Designing a minibinder against a plant peptide deformylase

The target is a peptide deformylase from flowering plants (Mesangiospermae), an enzyme that removes the formyl group from the first methionine of newly made proteins. The site consists mostly of loops, with a little helix, and mixes nonpolar, polar and charged residues.

Target sequence, possibly a single domain: MNSLLFFISALQIIVLEDTKEYISYDQKDVIKAQERRPFDLLVILNPKLKKKGNRTAFFFEGCLSVDGFRAVVERHLQVEVTGLSRDGKPIKVDASGWKARILQHECDHLDGTLYVDKMVPRTFRTVQNIDLPLAVGCPKLGAR

Starting binder, 63 residues: MKKLYLDASKDDSFEDPDGVLEVDLDDPIFEEFKEILRKYRNGVKLSVEGNYIVIEYDEDSPQ

Every structure and every effect on binding described here comes from computation rather than experiment. Each candidate is made from, and compared with, the best design so far, called the current lead. All mutations are in the binder.

What happens on changing valine 20 to histidine and arginine 38 to asparagine? The pair is computed to be unfavorable. Val20 rests against target Gln128 and Asn129, and Arg38 forms a salt bridge with target Asp117. The candidate cannot be placed reliably; losing either interaction could be responsible.

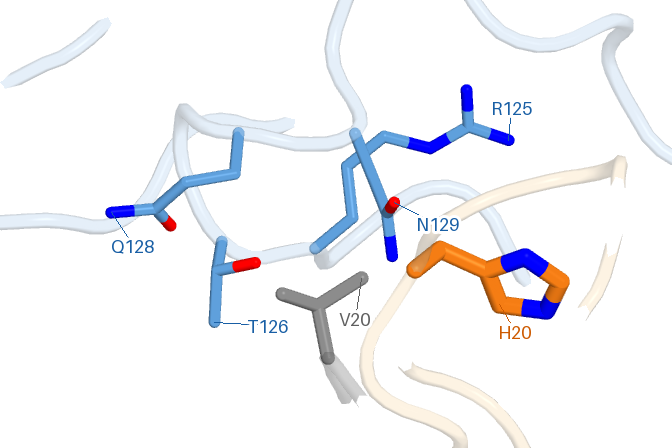
Valine 20 to histidine, overlaid on the earlier pose, with the old side chain gray, the new one orange and target Arg125, Thr126, Gln128 and Asn129 blue. These views use one predicted model apiece and draw its polar contacts as dashes; the text goes by what most predictions agree on, which may be fewer bonds.

Does changing serine 61 to asparagine matter? It is computed to be about neutral, so the lead stays. Neither side chain holds a target contact. Elsewhere, backbone hydrogen bonds to target Phe124 and Thr126 and a contact with Arg122 disappear without evident cost.

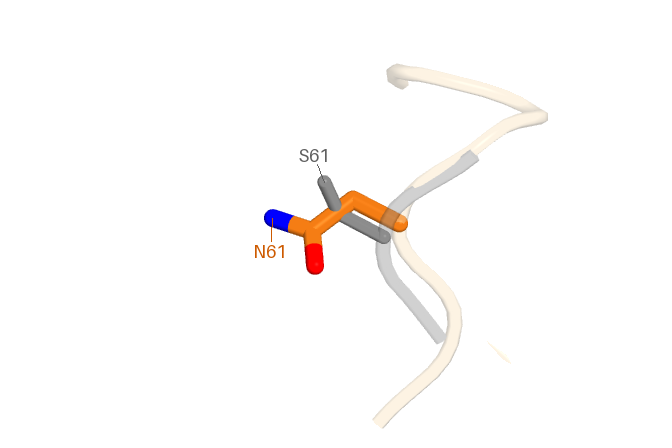
Serine 61 to asparagine, with no target residue near enough to show.

How does glutamate 22 to tryptophan fare? This loop mutation is computed to be unfavorable. Glu22 pairs with target Arg125, whereas the candidate has no dependable pose. A bulky, neutral ring probably cannot replace that charge attraction.

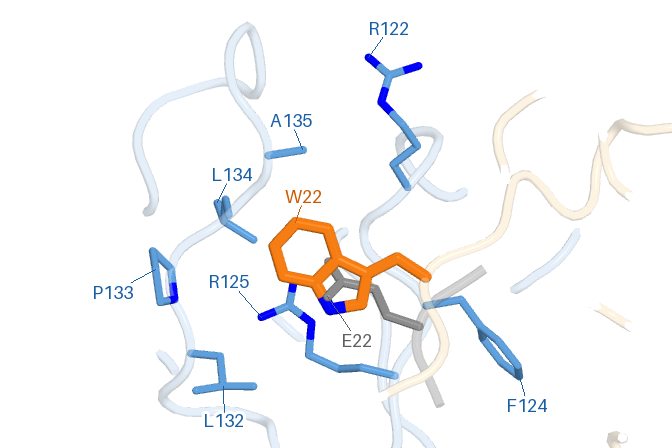
Glutamate 22 to tryptophan, with target residues including Arg122, Phe124 and Arg125.

What about serine 13 to glutamate with leucine 21 to asparagine? The combination is computed to be favorable and becomes the current lead. Position 13 loses a faint contact with target Arg122, and position 21 trades a backbone hydrogen bond with target Thr126 for glancing contacts with Arg122 and Phe124.

Binder Glu22 switches from target Arg125 to Arg122, while binder Leu25 and Phe30 gain packing against target Pro121 and Met119, respectively. This rearrangement may outweigh the lost contacts, though neither mutation can be credited alone.

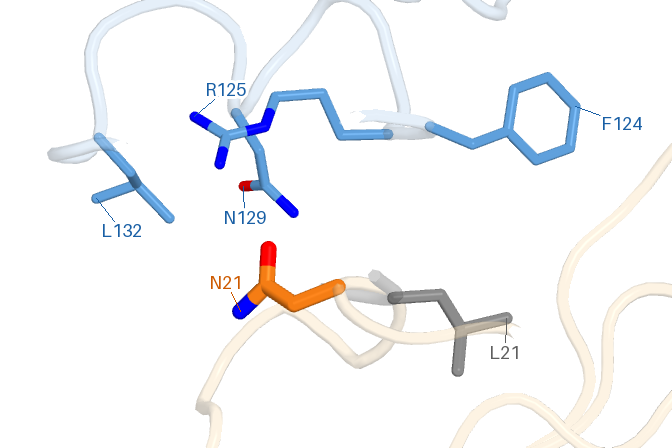
Leucine 21 to asparagine, with the old binder overlaid on the new pose beside target Phe124, Arg125, Asn129 and Leu132.

What follows from lysine 3 to glutamate, asparagine 21 to aspartate and glutamate 22 to valine? Together they are computed to be unfavorable. Strand position 3 has no lasting contact either way, and Asp21, like Asn21, only grazes the target. Val22 gives up the salt bridge to target Arg122, a plausible but unisolated cause.

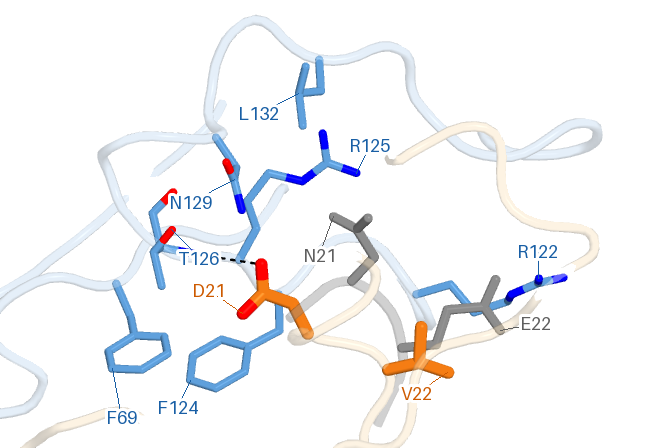
Asparagine 21 to aspartate and glutamate 22 to valine, with target residues including Phe69, Arg122, Phe124 and Arg125.

What does phenylalanine 33 to lysine do? It is computed to be strongly unfavorable. Phe33, in the binder's first helix, lies against target Phe124, and with lysine no reliable pose emerges. A charge probably suits this nonpolar contact poorly.

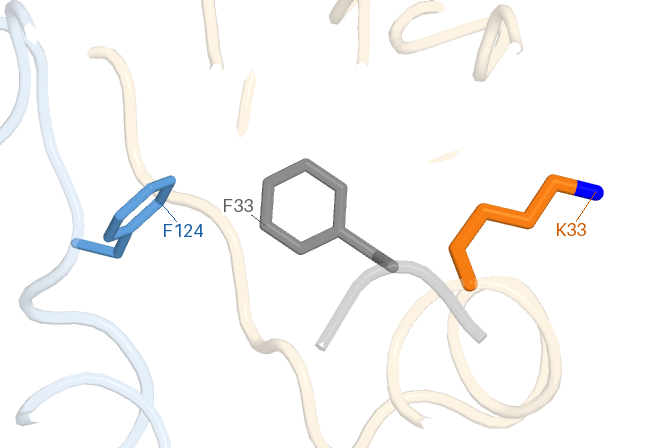
Phenylalanine 33 to lysine, beside target Phe124.

How do glutamate 22 to lysine and lysine 34 to tyrosine fare together? The result is computed to be strongly unfavorable, with the binder's placement uncertain. In the lead, Glu22 pairs with target Arg122, while Lys34 touches target Val116 and pairs with Asp117. Reversing one charge and removing the other would be expected to break both salt bridges.

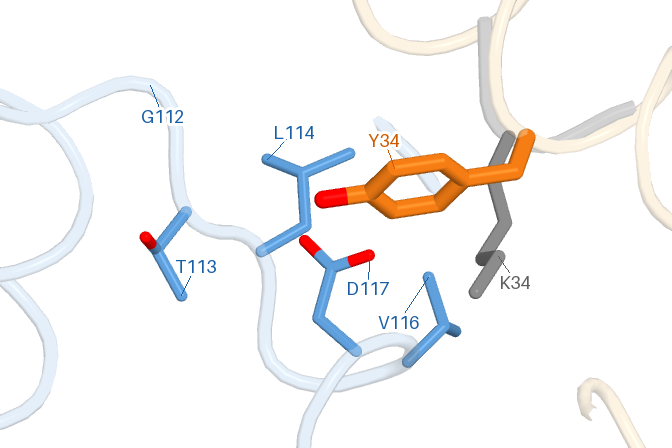
Lysine 34 to tyrosine, overlaid on the earlier pose near target Leu114, Val116 and Asp117.

And phenylalanine 33 to leucine? This too is computed to be strongly unfavorable, again without a trustworthy pose. Leucine is nonpolar, so charge alone cannot explain both results here. The ring's size or shape may matter, either against target Phe124 or within the binder's fold.

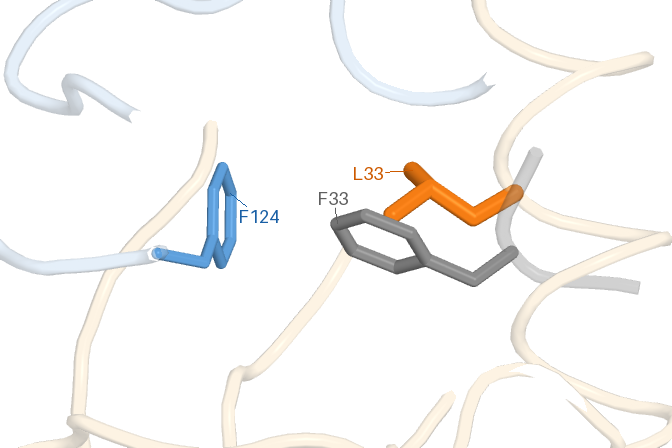
Phenylalanine 33 to leucine, beside target Phe124.

What comes of proline 17 to valine with valine 23 to isoleucine? These loop mutations are computed to be favorable, and both are kept. Val17 brushes target Asn129 and Leu132, where proline had no steady contact. Ile23, larger by one carbon, settles against target Phe124, which valine only skimmed.

Binder Asp11 and Glu13 also gain salt bridges to target Arg122, and Glu13 reaches target Ala135, while binder Phe33 leaves target Phe124. A closer fit across the loop may explain the gain.

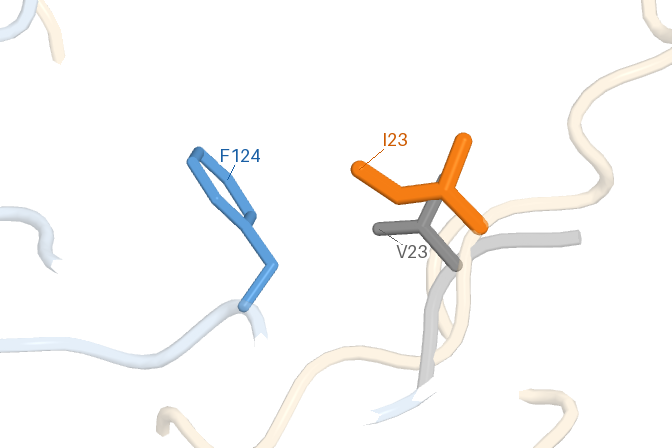
Valine 23 to isoleucine, beside target Phe124.

What is the effect of asparagine 21 to leucine? Restoring the starting residue is computed to be strongly unfavorable. Asn21 now shares a backbone hydrogen bond with target Phe124, and the candidate cannot be positioned with confidence. Leucine has the same backbone groups, so that contact does not explain the drop.

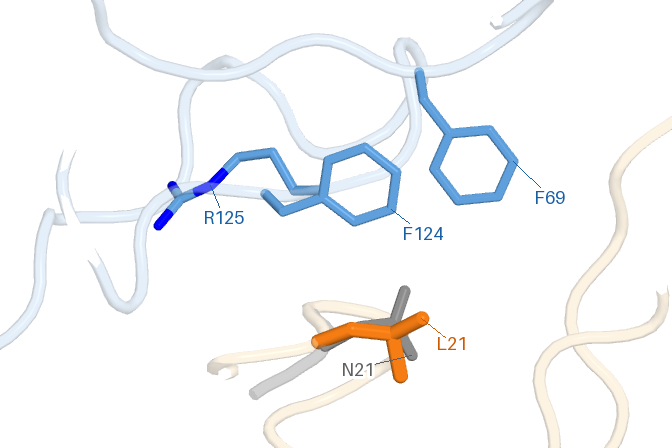
Asparagine 21 to leucine, near target Phe69, Phe124 and Arg125.

What if asparagine 21 to leucine comes with serine 9 to glutamate and asparagine 42 to glycine? The trio is computed to be favorable and gives the new lead. Position 9 still lacks a stable contact, position 42 still brushes target Leu64 and Ser65, and Leu21 lightly meets target Phe124. Binder Val17 gains packing against target Leu132.

The effect of Leu21 evidently depends on its context. Glycine's flexibility might help the binder settle, but the two accompanying mutations are not tested separately.

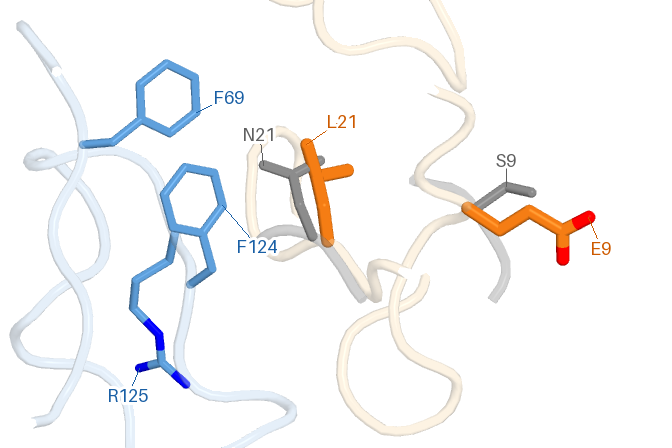
Asparagine 21 to leucine and serine 9 to glutamate, with target Phe69, Phe124 and Arg125.

How does the lead respond to glutamate 13 to alanine? The mutation is computed to be strongly unfavorable and leaves no convincing pose. By now Glu13 forms a salt bridge with target Arg122, lies against target Ala135 and Val136, and hydrogen bonds to the latter's backbone. Alanine lacks both the reach and the carboxylate, which likely explains the loss.

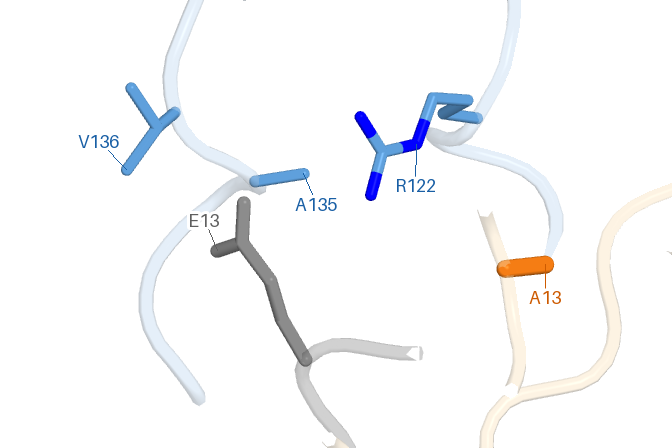
Glutamate 13 to alanine, overlaid on the earlier pose near target Arg122, Ala135 and Val136.

What about aspartate 7 to lysine? This charge reversal in the first strand is computed to be favorable and is carried forward. Neither residue steadily touches the target, so the contacts offer no explanation.

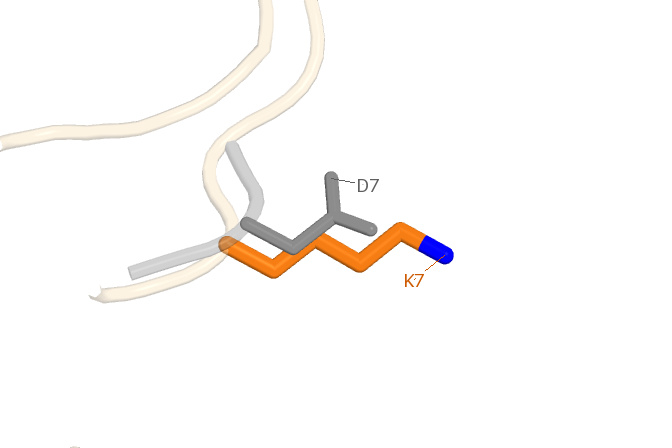
Aspartate 7 to lysine, with no target residue near enough to show.

What happens with phenylalanine 14 to serine and valine 17 to glutamine? The pair is computed to be strongly unfavorable. Both original residues cover target Leu132, and Phe14 also meets target Ala135; neither polar replacement keeps a contact. Binder Glu13 also loses its hold on target Ala135 and Val136, although binder Ile53 gains target Phe69. The nonpolar pair probably anchors this loop.

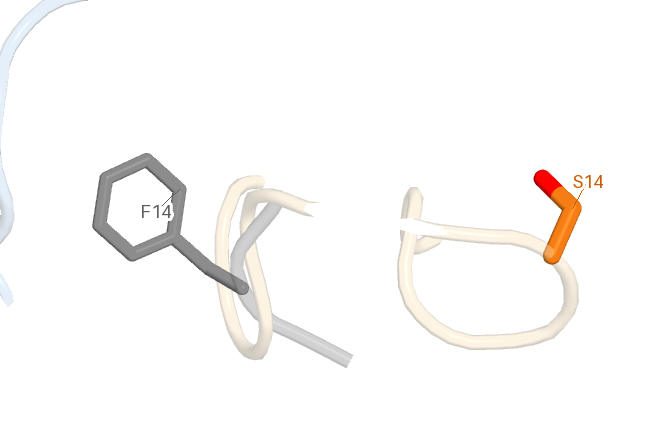
Phenylalanine 14 to serine, with the old binder overlaid on the new pose and no target residue close enough to draw.

Where do phenylalanine 30 to leucine and arginine 38 to tyrosine take the design? These helix mutations are computed to be strongly unfavorable. Phe30 only grazes target Val116 and Met119, but Arg38 hydrogen bonds to the backbone of target Gly112, rests on Leu114 and pairs with Asp117.

Neither replacement keeps those contacts. Binder Leu25, Lys34 and Leu37 lose packing too, and binder Glu31 approaches the like charge of target Asp117, suggesting a poorly seated helix.

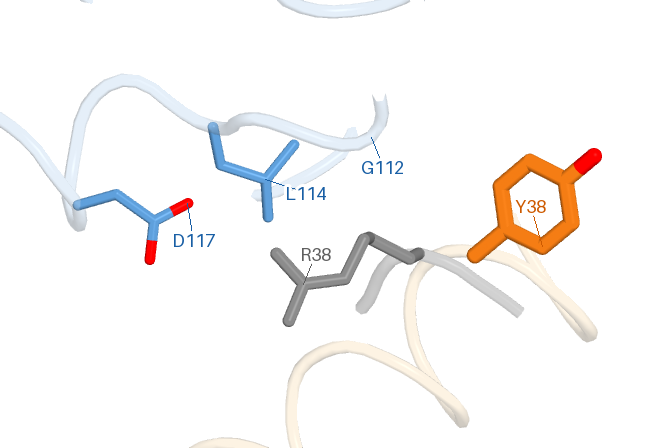
Arginine 38 to tyrosine, near target Gly112, Leu114 and Asp117.

What results from valine 20 to tyrosine with arginine 38 to asparagine? This candidate is computed to be strongly unfavorable. Val20 lies against target Arg125 and Asn129; Tyr20 loses the latter but reaches target Leu132 and hydrogen bonds to Arg125 and the Arg122 backbone. Binder Phe14 shifts from target Leu132 to Pro133.

Asn38 retains contact with target Gly112 and Leu114 but loses the Asp117 salt bridge. That loss may outweigh the new hydrogen bonds, though the bulkier tyrosine could also be responsible.

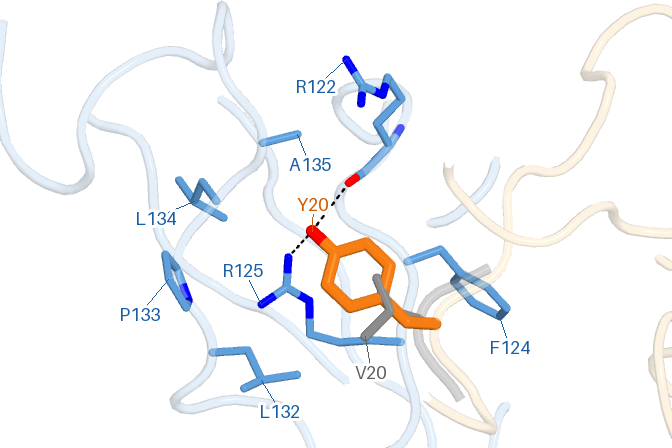
Valine 20 to tyrosine, with target residues including Arg122, Arg125, Leu132 and Pro133.

The best design overall is the lead that gained Lys7, computed to be far more favorable than the start. It also carries Glu9, Glu13, Val17, Ile23 and Gly42, with position 21 back to leucine.

Final sequence: MKKLYLKAEKDDEFEDVDGVLEIDLDDPIFEEFKEILRKYRGGVKLSVEGNYIVIEYDEDSPQ

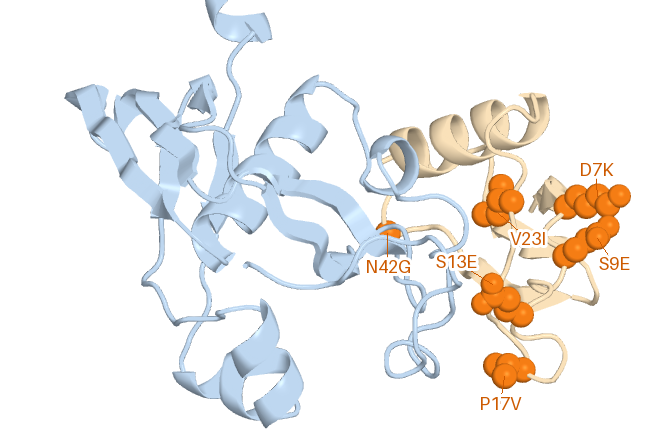
The final complex, with the target pale blue, the binder pale orange and side chains that differ from the start as orange spheres.

The predictions favor a binder loop with acidic residues at 11 and 13 facing target Arg122, including a glutamate at 13 that reaches the backbone of target Val136. They favor nonpolar side chains at 14 and 17 against target Leu132, at 23 against target Phe124 and at 25 against target Pro121. Compact Val20 sits between binder Gly19 and Leu21, whose backbones hydrogen bond to target Thr126 and Phe124.

On the helix, the favored design presents positive Lys34 and Arg38 to target Asp117 and retains Phe33, although that ring's target contact does not persist. Binder Leu37, Leu46, Val48 and Ile53 cover the nonpolar surface of target Val66, Phe69, Leu114 and Phe124, but no candidate tests them.

The predictions argue against removing these salt bridges, making the 14 and 17 pair polar, or replacing Phe33 with lysine or leucine. They also caution against judging a mutation in only one setting, since Leu21 is unfavorable alone yet part of a favorable combination.